# Side-chain swaps in a minibinder against Activated CDC42 kinase 1-like

How do you cover a surface that is greasy in some places and charged in others? This site on Activated CDC42 kinase 1-like is mostly helical, with leucines and other nonpolar residues scattered among acids, amides, hydroxyls and an arginine. A binder has to shield the nonpolar patches from water without stranding the polar groups beside them.

Our binder is an 89-residue miniprotein that meets the site with its first two helices. Every structure and effect described here is computed, and none is measured.

Target sequence: MPVTNQLRVSMSMRVQDAVHGVTIEECQAALQNHNWNVQKAVHYLKVEQLFCLGLRNRSECRELLEMCDWNLEVASTHMLDNYGSTTRLRYFILELC

Starting binder: SPMSRREMLMELLELLMEKYAEYARIMHALQEEEEEELTEEEAAQVYMSARAMIQIRRIMYILIGVLAYEDDDDEETERLIRRALRLLA

Structure prediction before any mutation:
Amino acid sequence: MPVTNQLRVSMSMRVQDAVHGVTIEECQAALQNHNWNVQKAVHYLKVEQLFCLGLRNRSECRELLEMCDWNLEVASTHMLDNYGSTTRLRYFILELC
Amino acid sequence: SPMSRREMLMELLELLMEKYAEYARIMHALQEEEEEELTEEEAAQVYMSARAMIQIRRIMYILIGVLAYEDDDDEETERLIRRALRLLA
Repeated sequence: MPVTNQLRVSMSMRVQDAVHGVTIEECQAALQNHNWNVQKAVHYLKVEQLFCLGLRNRSECRELLEMCDWNLEVASTHMLDNYGSTTRLRYFILELC
Repeated sequence: SPMSRREMLMELLELLMEKYAEYARIMHALQEEEEEELTEEEAAQVYMSARAMIQIRRIMYILIGVLAYEDDDDEETERLIRRALRLLA
């Protein structure tokens, strides 16, 4: 079934509502890469956001999100729940800048 | 006494805000020169600054979310989050 431009905009807004801090353009790109499946695009973006911390690979990020019912705030809190992980994030940030 | 994990996260958010603003100023300064073509070096700097800002923005939203999730009515945390969101707007 072809996806109309109106439906594409609506789906992009639904993804944006589910994932904080992403632009509508990022949401559209995620949908394009996931056959315009809203849930898959949302999951992809949450994995990418957690992955950007530089602490775990994408598979590990996905597993943690699954354990946390795809709540990015809960998953992020668990990932940063110890001093070692926070210290490693600090080094990652310093290299990025 | 040693810095708590929460205090470290707040320090990281402040560092990211500072760097985000610095990259934004670099990009703004280079784009104001309408009369002059960017050199190869300047174009690379614009590109790298833009990429850095995208990555910093993503990390900032993660930290804001973690700090807000753990917040127990800490006024300092709330002020920092508001400043960060204003910068990202």

Each mutant is made from, and compared with, the parent, meaning the best design up to that point. Swaps always refer to binder residues.

## Tyr69 to Phe

Swapping Tyr69 to Phe has no expected effect on affinity, so the parent stays. Either ring, projecting from helix 2, rests against the target's Val74 and Thr77. Phenylalanine is tyrosine without its hydroxyl, which suggests that the hydroxyl adds little here.

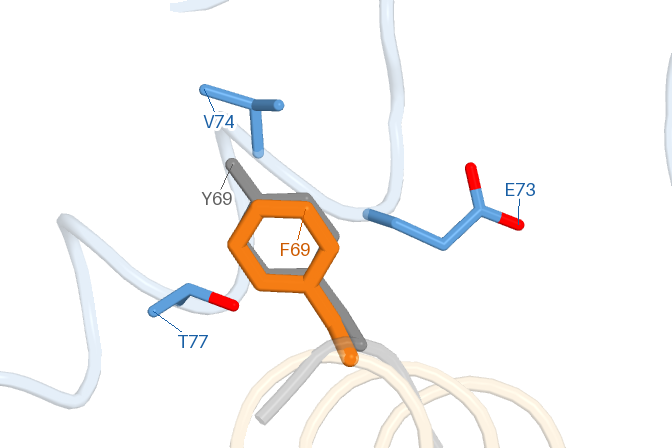
Tyr69 to Phe beside target Glu73, Val74 and Thr77, with the old side chain gray, the new one orange and target residues blue. In every panel, a dashed line is a polar contact in that particular model; the text follows the consensus of the predictions, so the two can differ.

## Arg5 to Lys

Between the parent and the Arg5 to Lys mutant, neither is predicted to bind better, and arginine stays. On helix 1, Arg5 hydrogen-bonds to the backbone of target Leu80 and lies against Asp81 and Thr86. Lysine keeps the hydrogen bond, touches Leu80 and forms a salt bridge with Asp81, but both it and binder Leu9 lose contact with Thr86. Either long, positive side chain seems to suit this spot.

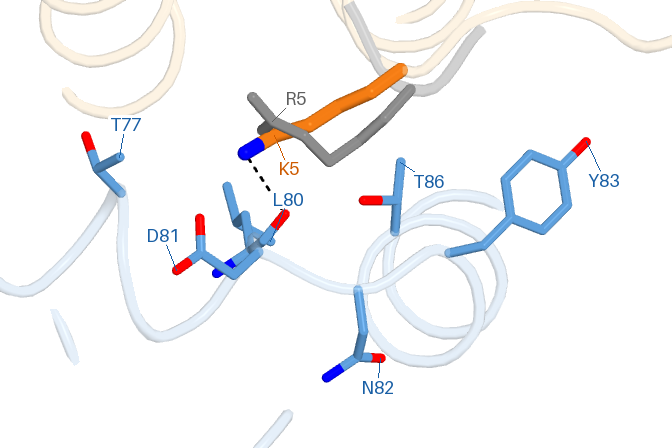
Arg5 to Lys near target Leu80, Asp81 and Thr86.

## Met8 to Phe and Gln55 to Phe

With Met8 to Phe and Gln55 to Phe, the binder is predicted to bind far less strongly, and both swaps are dropped. On helix 1, Met8 touches target Tyr83 and Thr86, whereas the ring leaves Tyr83 and meets Thr86, Thr87 and Arg90. On helix 2, position 55 trades target Leu96 for Cys52. Binder Leu9 also loses target Thr86, and binder Tyr69 loses Thr77. Rigid rings may fit worse than the flexible chains they replace, but we cannot tell which swap is responsible.

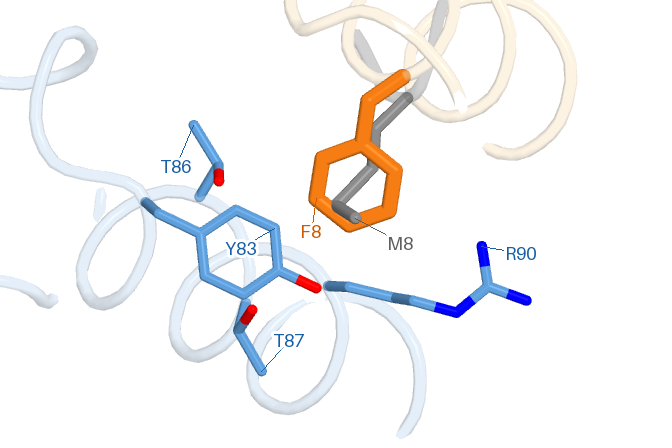
Met8 to Phe among target Tyr83, Thr86, Thr87 and Arg90.

## Glu11 to Ile and Glu70 to Asp

Following Glu11 to Ile and Glu70 to Asp, predicted binding is weaker, so the parent stands. Glu11, on helix 1, only grazes target Arg90, and Glu70, on helix 2, leans on Thr77. Neither replacement keeps a lasting contact, and binder Met8 slips off target Thr86. Isoleucine removes a negative charge near an arginine, while aspartate is one carbon shorter than glutamate and may fall short of Thr77. Either could account for the loss.

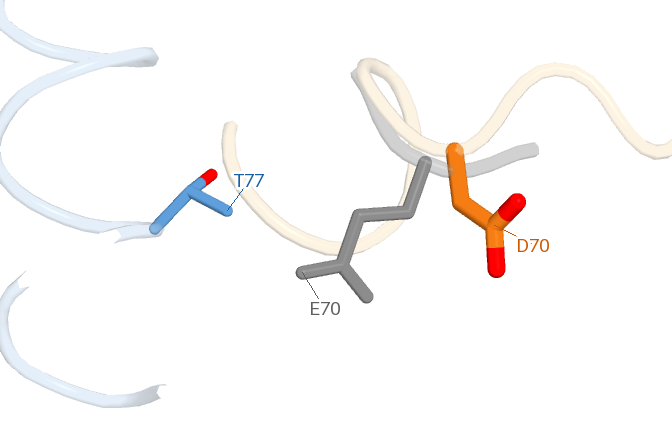
Glu70 to Asp beside target Thr77.

## Leu12 to Ile

In the Leu12 to Ile mutant, computed recognition of the target matches the parent's, and the swap is not kept. Both isomers sit on helix 1 against target Leu89, Arg90 and Ile93, a patch that seems to accept either branching pattern. New contacts appear from binder Arg5, Met8 and Ile59 to target Asn82, Thr87 and Cys52, respectively. Notice that extra contacts need not mean a better design.

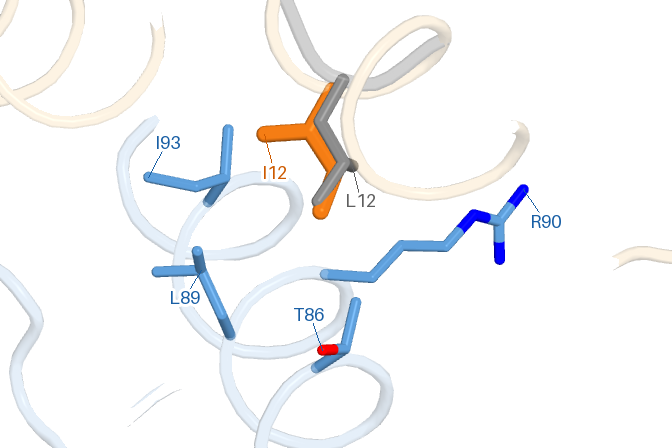
Leu12 to Ile with target Thr86, Leu89, Arg90 and Ile93.

## Tyr61 to Phe

Relative to the parent, Tyr61 to Phe gives an equivalent binder in the model, so tyrosine remains. Both rings lie on Gly21, in a target loop facing helix 2. Glycine has no side chain, which lets a flat ring approach the backbone closely, and the hydroxyl appears dispensable. Binder Arg5 gains a backbone hydrogen bond to target Tyr83, and binder Arg58 reaches Gln49, without evident benefit.

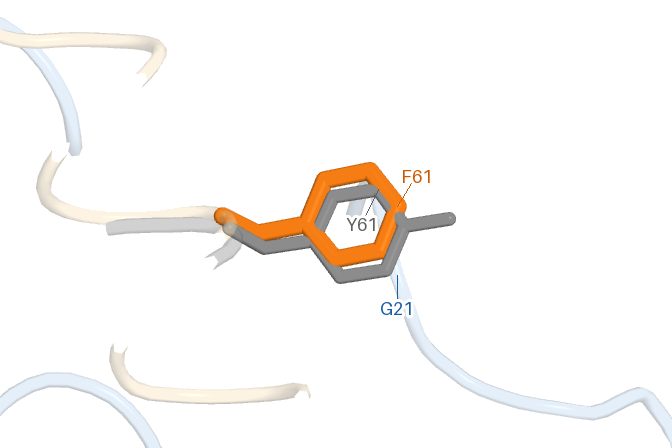
Tyr61 to Phe beside target Gly21.

## Tyr61 to Leu

The expected effect of Tyr61 to Leu on affinity is strongly detrimental, and the swap is discarded. Leucine still touches target Gly21, and binder Ile59 even picks up target Phe92, so the contacts alone do not explain the drop. Since phenylalanine is tolerated, a reasonable inference is that this position needs a broad aromatic face, which a branched aliphatic chain cannot supply.

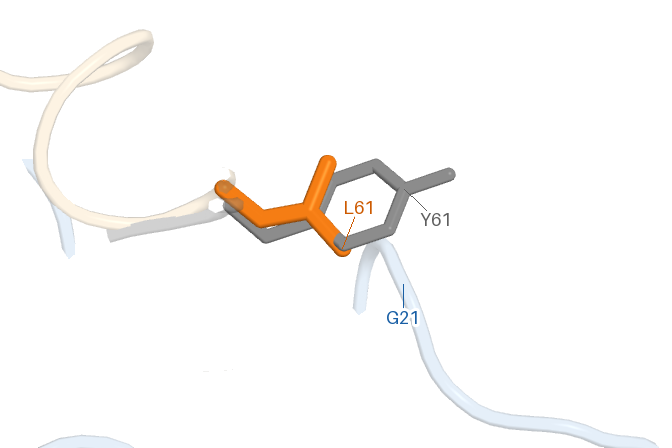
Tyr61 to Leu beside target Gly21.

## Ile62 to Tyr

Of the parent and the Ile62 to Tyr mutant, the parent is by far the better predicted binder and is retained. Ile62 points from helix 2 toward target Gln49 and Leu53. With tyrosine, the complex cannot be modelled reliably, so there are no new contacts to read. A plausible explanation is that the large ring does not fit the space that isoleucine occupies.

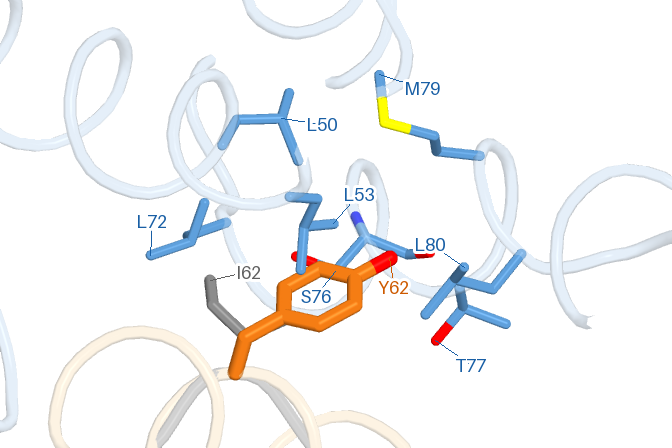
Ile62 to Tyr, overlaid on the parent's pose, with target Leu50, Leu53, Leu72, Ser76 and Leu80.

## Tyr61 to Glu and Gly65 to Met

Carrying Tyr61 to Glu and Gly65 to Met, the binder is expected to bind much less strongly, and neither swap survives. In the parent, Tyr61 covers target Gly21, while Gly65, a turn further along helix 2, just brushes Glu73. The mutant has no trustworthy bound arrangement. Glutamate puts a charge in place of the ring, and methionine adds bulk where there was no side chain. Both are plausible causes, and this mutant cannot separate them.

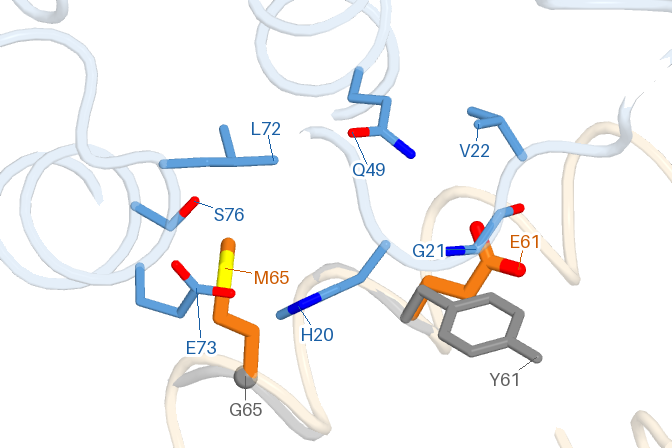
Tyr61 to Glu and Gly65 to Met, overlaid on the parent's pose, near target His20, Gly21, Val22 and Glu73.

## Leu15 to Ile and Ile62 to Val

After Leu15 to Ile and Ile62 to Val, predicted binding is stronger, and this mutant becomes the parent. On helix 1, Leu15 only skims target Ile93 and Leu94, whereas Ile15 makes contact with Cys97. Val62 holds on to target Gln49 and Leu53 despite being one carbon smaller. The gain could come from the new nonpolar contact, from an easier fit at position 62, or from both.

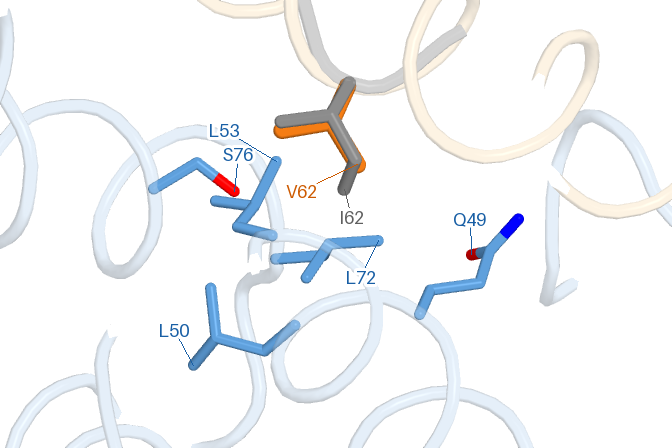
Ile62 to Val among target Gln49, Leu50, Leu53, Leu72 and Ser76.

## Met3 to Val

In the Met3 to Val mutant, modelled recognition is poorer than in the parent, so methionine stays. This loop residue, just before helix 1, hydrogen-bonds through its backbone to target Tyr83, and valine does the same. Binder Tyr69 adds a contact with target Glu73. Nothing in these contacts accounts for the decline.

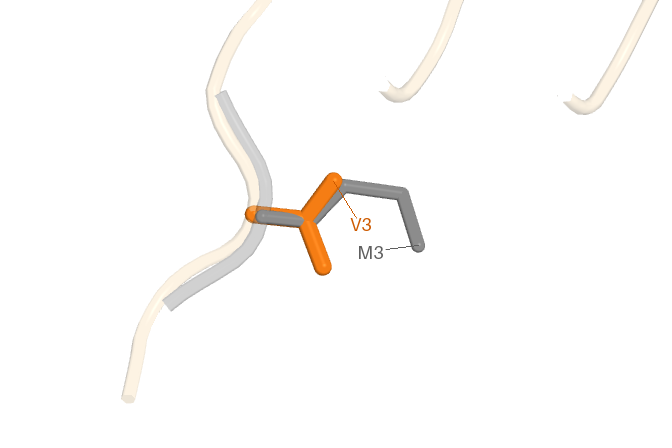
Met3 to Val, with no target residue close enough to be drawn.

## Tyr23 to Gln

Compared with the parent, Tyr23 to Gln makes a better predicted binder, and it is carried forward. Tyr23, on helix 1, has no stable partner, but glutamine reaches target Cys97. Binder Lys19 moves from Cys97 to Leu94, touching it and hydrogen-bonding to its backbone, and binder Ile15 now meets Leu94 too. Binder Gln55 gives up target Leu96. The slimmer, flexible amide may let this stretch of helix settle against the target's C-terminal end.

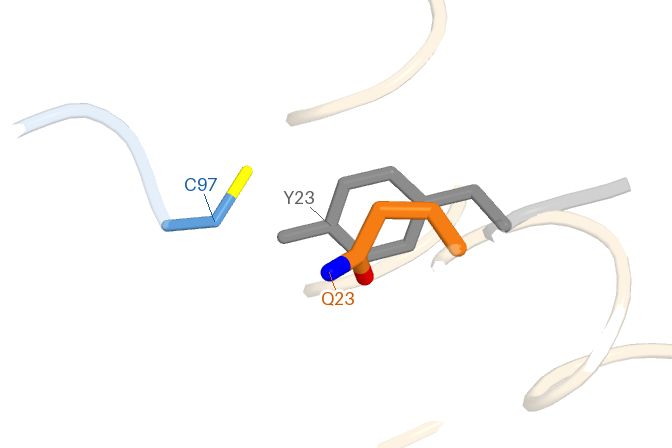
Tyr23 to Gln beside target Cys97.

## Ile15 to Trp and Gln23 to Phe

Together, Ile15 to Trp and Gln23 to Phe have a severely detrimental effect on predicted affinity, and the parent is kept. Ile15 touches target Leu94, while tryptophan spreads over Arg90, Ile93 and Leu94. Phe23 retains Cys97.

Look at the neighbours, though. Binder Met8, Leu9 and Leu12 gain target Asn82, Leu80 and Thr86, respectively, but Leu12 loses Ile93. The hydrogen bonds from binder Arg5 and Lys19 to the target backbone both disappear. Bulk from one or both rings probably disturbs how helix 1 sits.

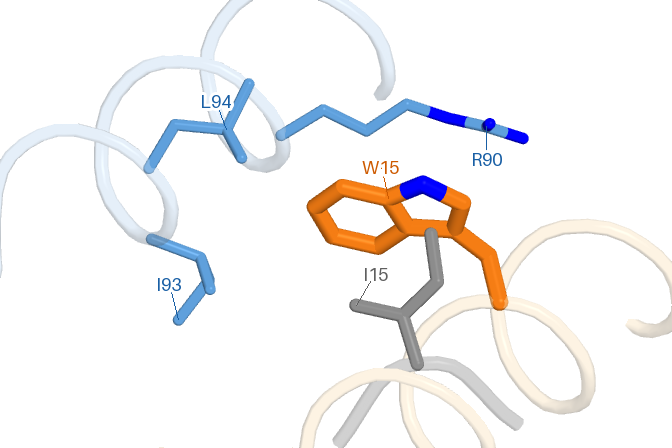
Ile15 to Trp against target Arg90, Ile93 and Leu94.

## Leu80 to Ala

Set the Leu80 to Ala mutant beside the parent and neither has the edge in predicted binding, so leucine stays. This is the binder's own Leu80, on helix 3, and not the target residue of the same number. Neither leucine nor alanine engages the target steadily, which fits the neutral result.

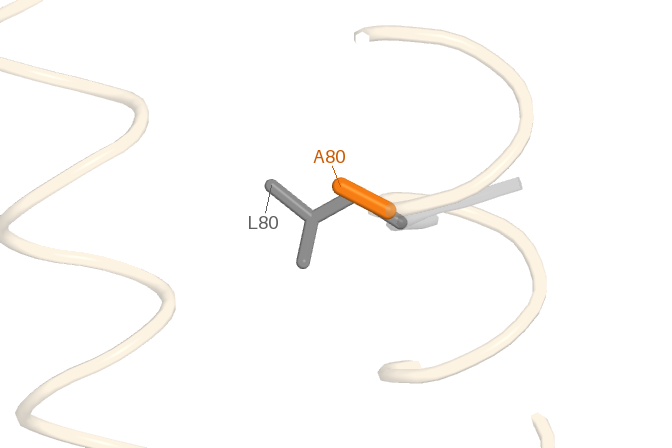
Binder Leu80 to Ala, with no target residue near enough to be shown.

## Val62 to Trp

Bearing Val62 to Trp, the binder is predicted to hold the target far less strongly, and valine is retained. Tryptophan keeps target Leu53 but exchanges Gln49 for Phe92, and the binder shifts on the target. Binder Ile59 loses target Cys52. Binder Arg5 trades its hydrogen bond to target Leu80 and its packing against Asp81 for a salt bridge with Asp81. Taken with the tyrosine result, this suggests that position 62 has room only for a compact side chain.

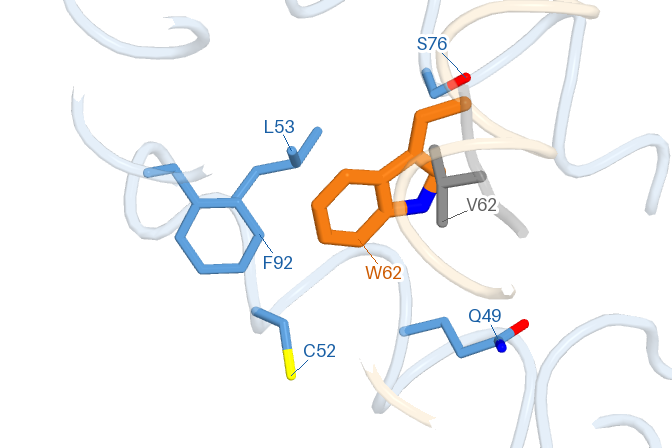
Val62 to Trp among target Gln49, Cys52, Leu53, Ser76 and Phe92.

## Leu12 to Ile and Arg58 to Phe

Following Leu12 to Ile and Arg58 to Phe, the binder is predicted to bind more strongly, and both swaps are kept. Ile12 preserves leucine's contacts with target Leu89, Arg90 and Ile93. On helix 2, Arg58 forms a salt bridge with target Glu26 and touches Cys52. Phenylalanine gives up that bridge but nestles among Val22, Glu26, Glu48, Gln49 and Cys52. Binder Met8, Ile15 and Gln55 also gain target Thr87, Ile93 and Leu96, respectively.

Leu12 to Ile alone was neutral in an earlier parent, so Phe58 is the likelier source of the gain, though it is never tested alone. Glutamate and glutamine have nonpolar stems, and covering these may be worth more than the salt bridge.

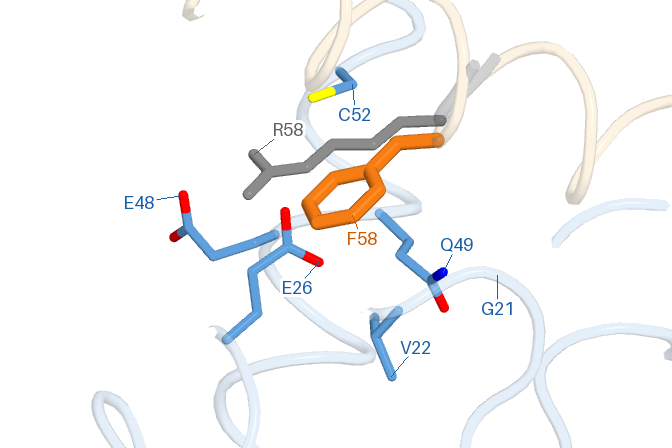
Arg58 to Phe with target Val22, Glu26, Glu48, Gln49 and Cys52.

## The final design

This last mutant is the best overall and is predicted to bind far better than the starting binder, with a confidently modelled interface. It carries Leu12 to Ile, Leu15 to Ile, Tyr23 to Gln, Arg58 to Phe and Ile62 to Val.

Final binder: SPMSRREMLMEILEILMEKYAEQARIMHALQEEEEEELTEEEAAQVYMSARAMIQIRFIMYVLIGVLAYEDDDDEETERLIRRALRLLA

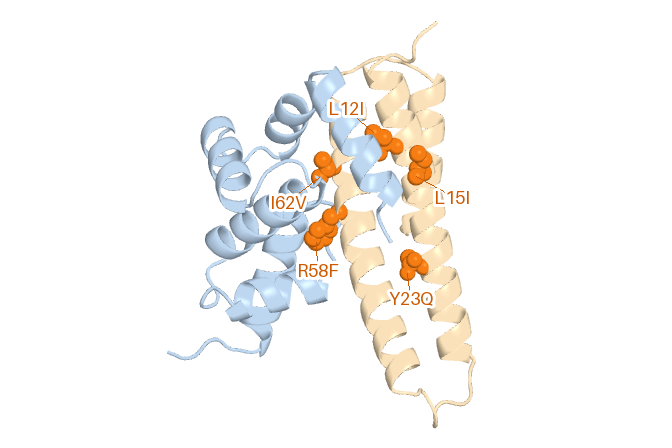
The final complex, with the target pale blue, the binder pale orange and side chains that differ from the start as orange spheres.

## What this target wants from a binder

Along helix 1, the predictions favor medium-sized nonpolar side chains at positions 8, 9, 12 and 15, covering the target from Tyr83 to Leu94. Polar residues flank them. Arginine or lysine at position 5 bonds to the backbone of target Leu80, and in the final model binder Glu11 pairs with target Arg90 and Lys19 bonds to the backbone of Leu94 and Leu96. Glutamine is preferred to tyrosine at position 23, and methionine to valine at position 3.

Along helix 2, they favor an aromatic ring at position 61 over target Gly21 and a compact branched residue at 62 against Gln49 and Leu53. Phenylalanine appears to suit 58, with binder Arg57 supplying a salt bridge to target Glu26. Binder Val66 and either tyrosine or phenylalanine at 69 cover the area around target Thr77.

The clearest things to avoid are a large ring at 62 and the loss of the ring at 61. Paired swaps also argue, less specifically, against rings at 8 and 55 or at 15 and 23, against replacing the glutamates at 11 and 70, and against bulk at 65 combined with a charge at 61. Overall, the predictions reward a side chain that fits its space while leaving its neighbours' interactions intact.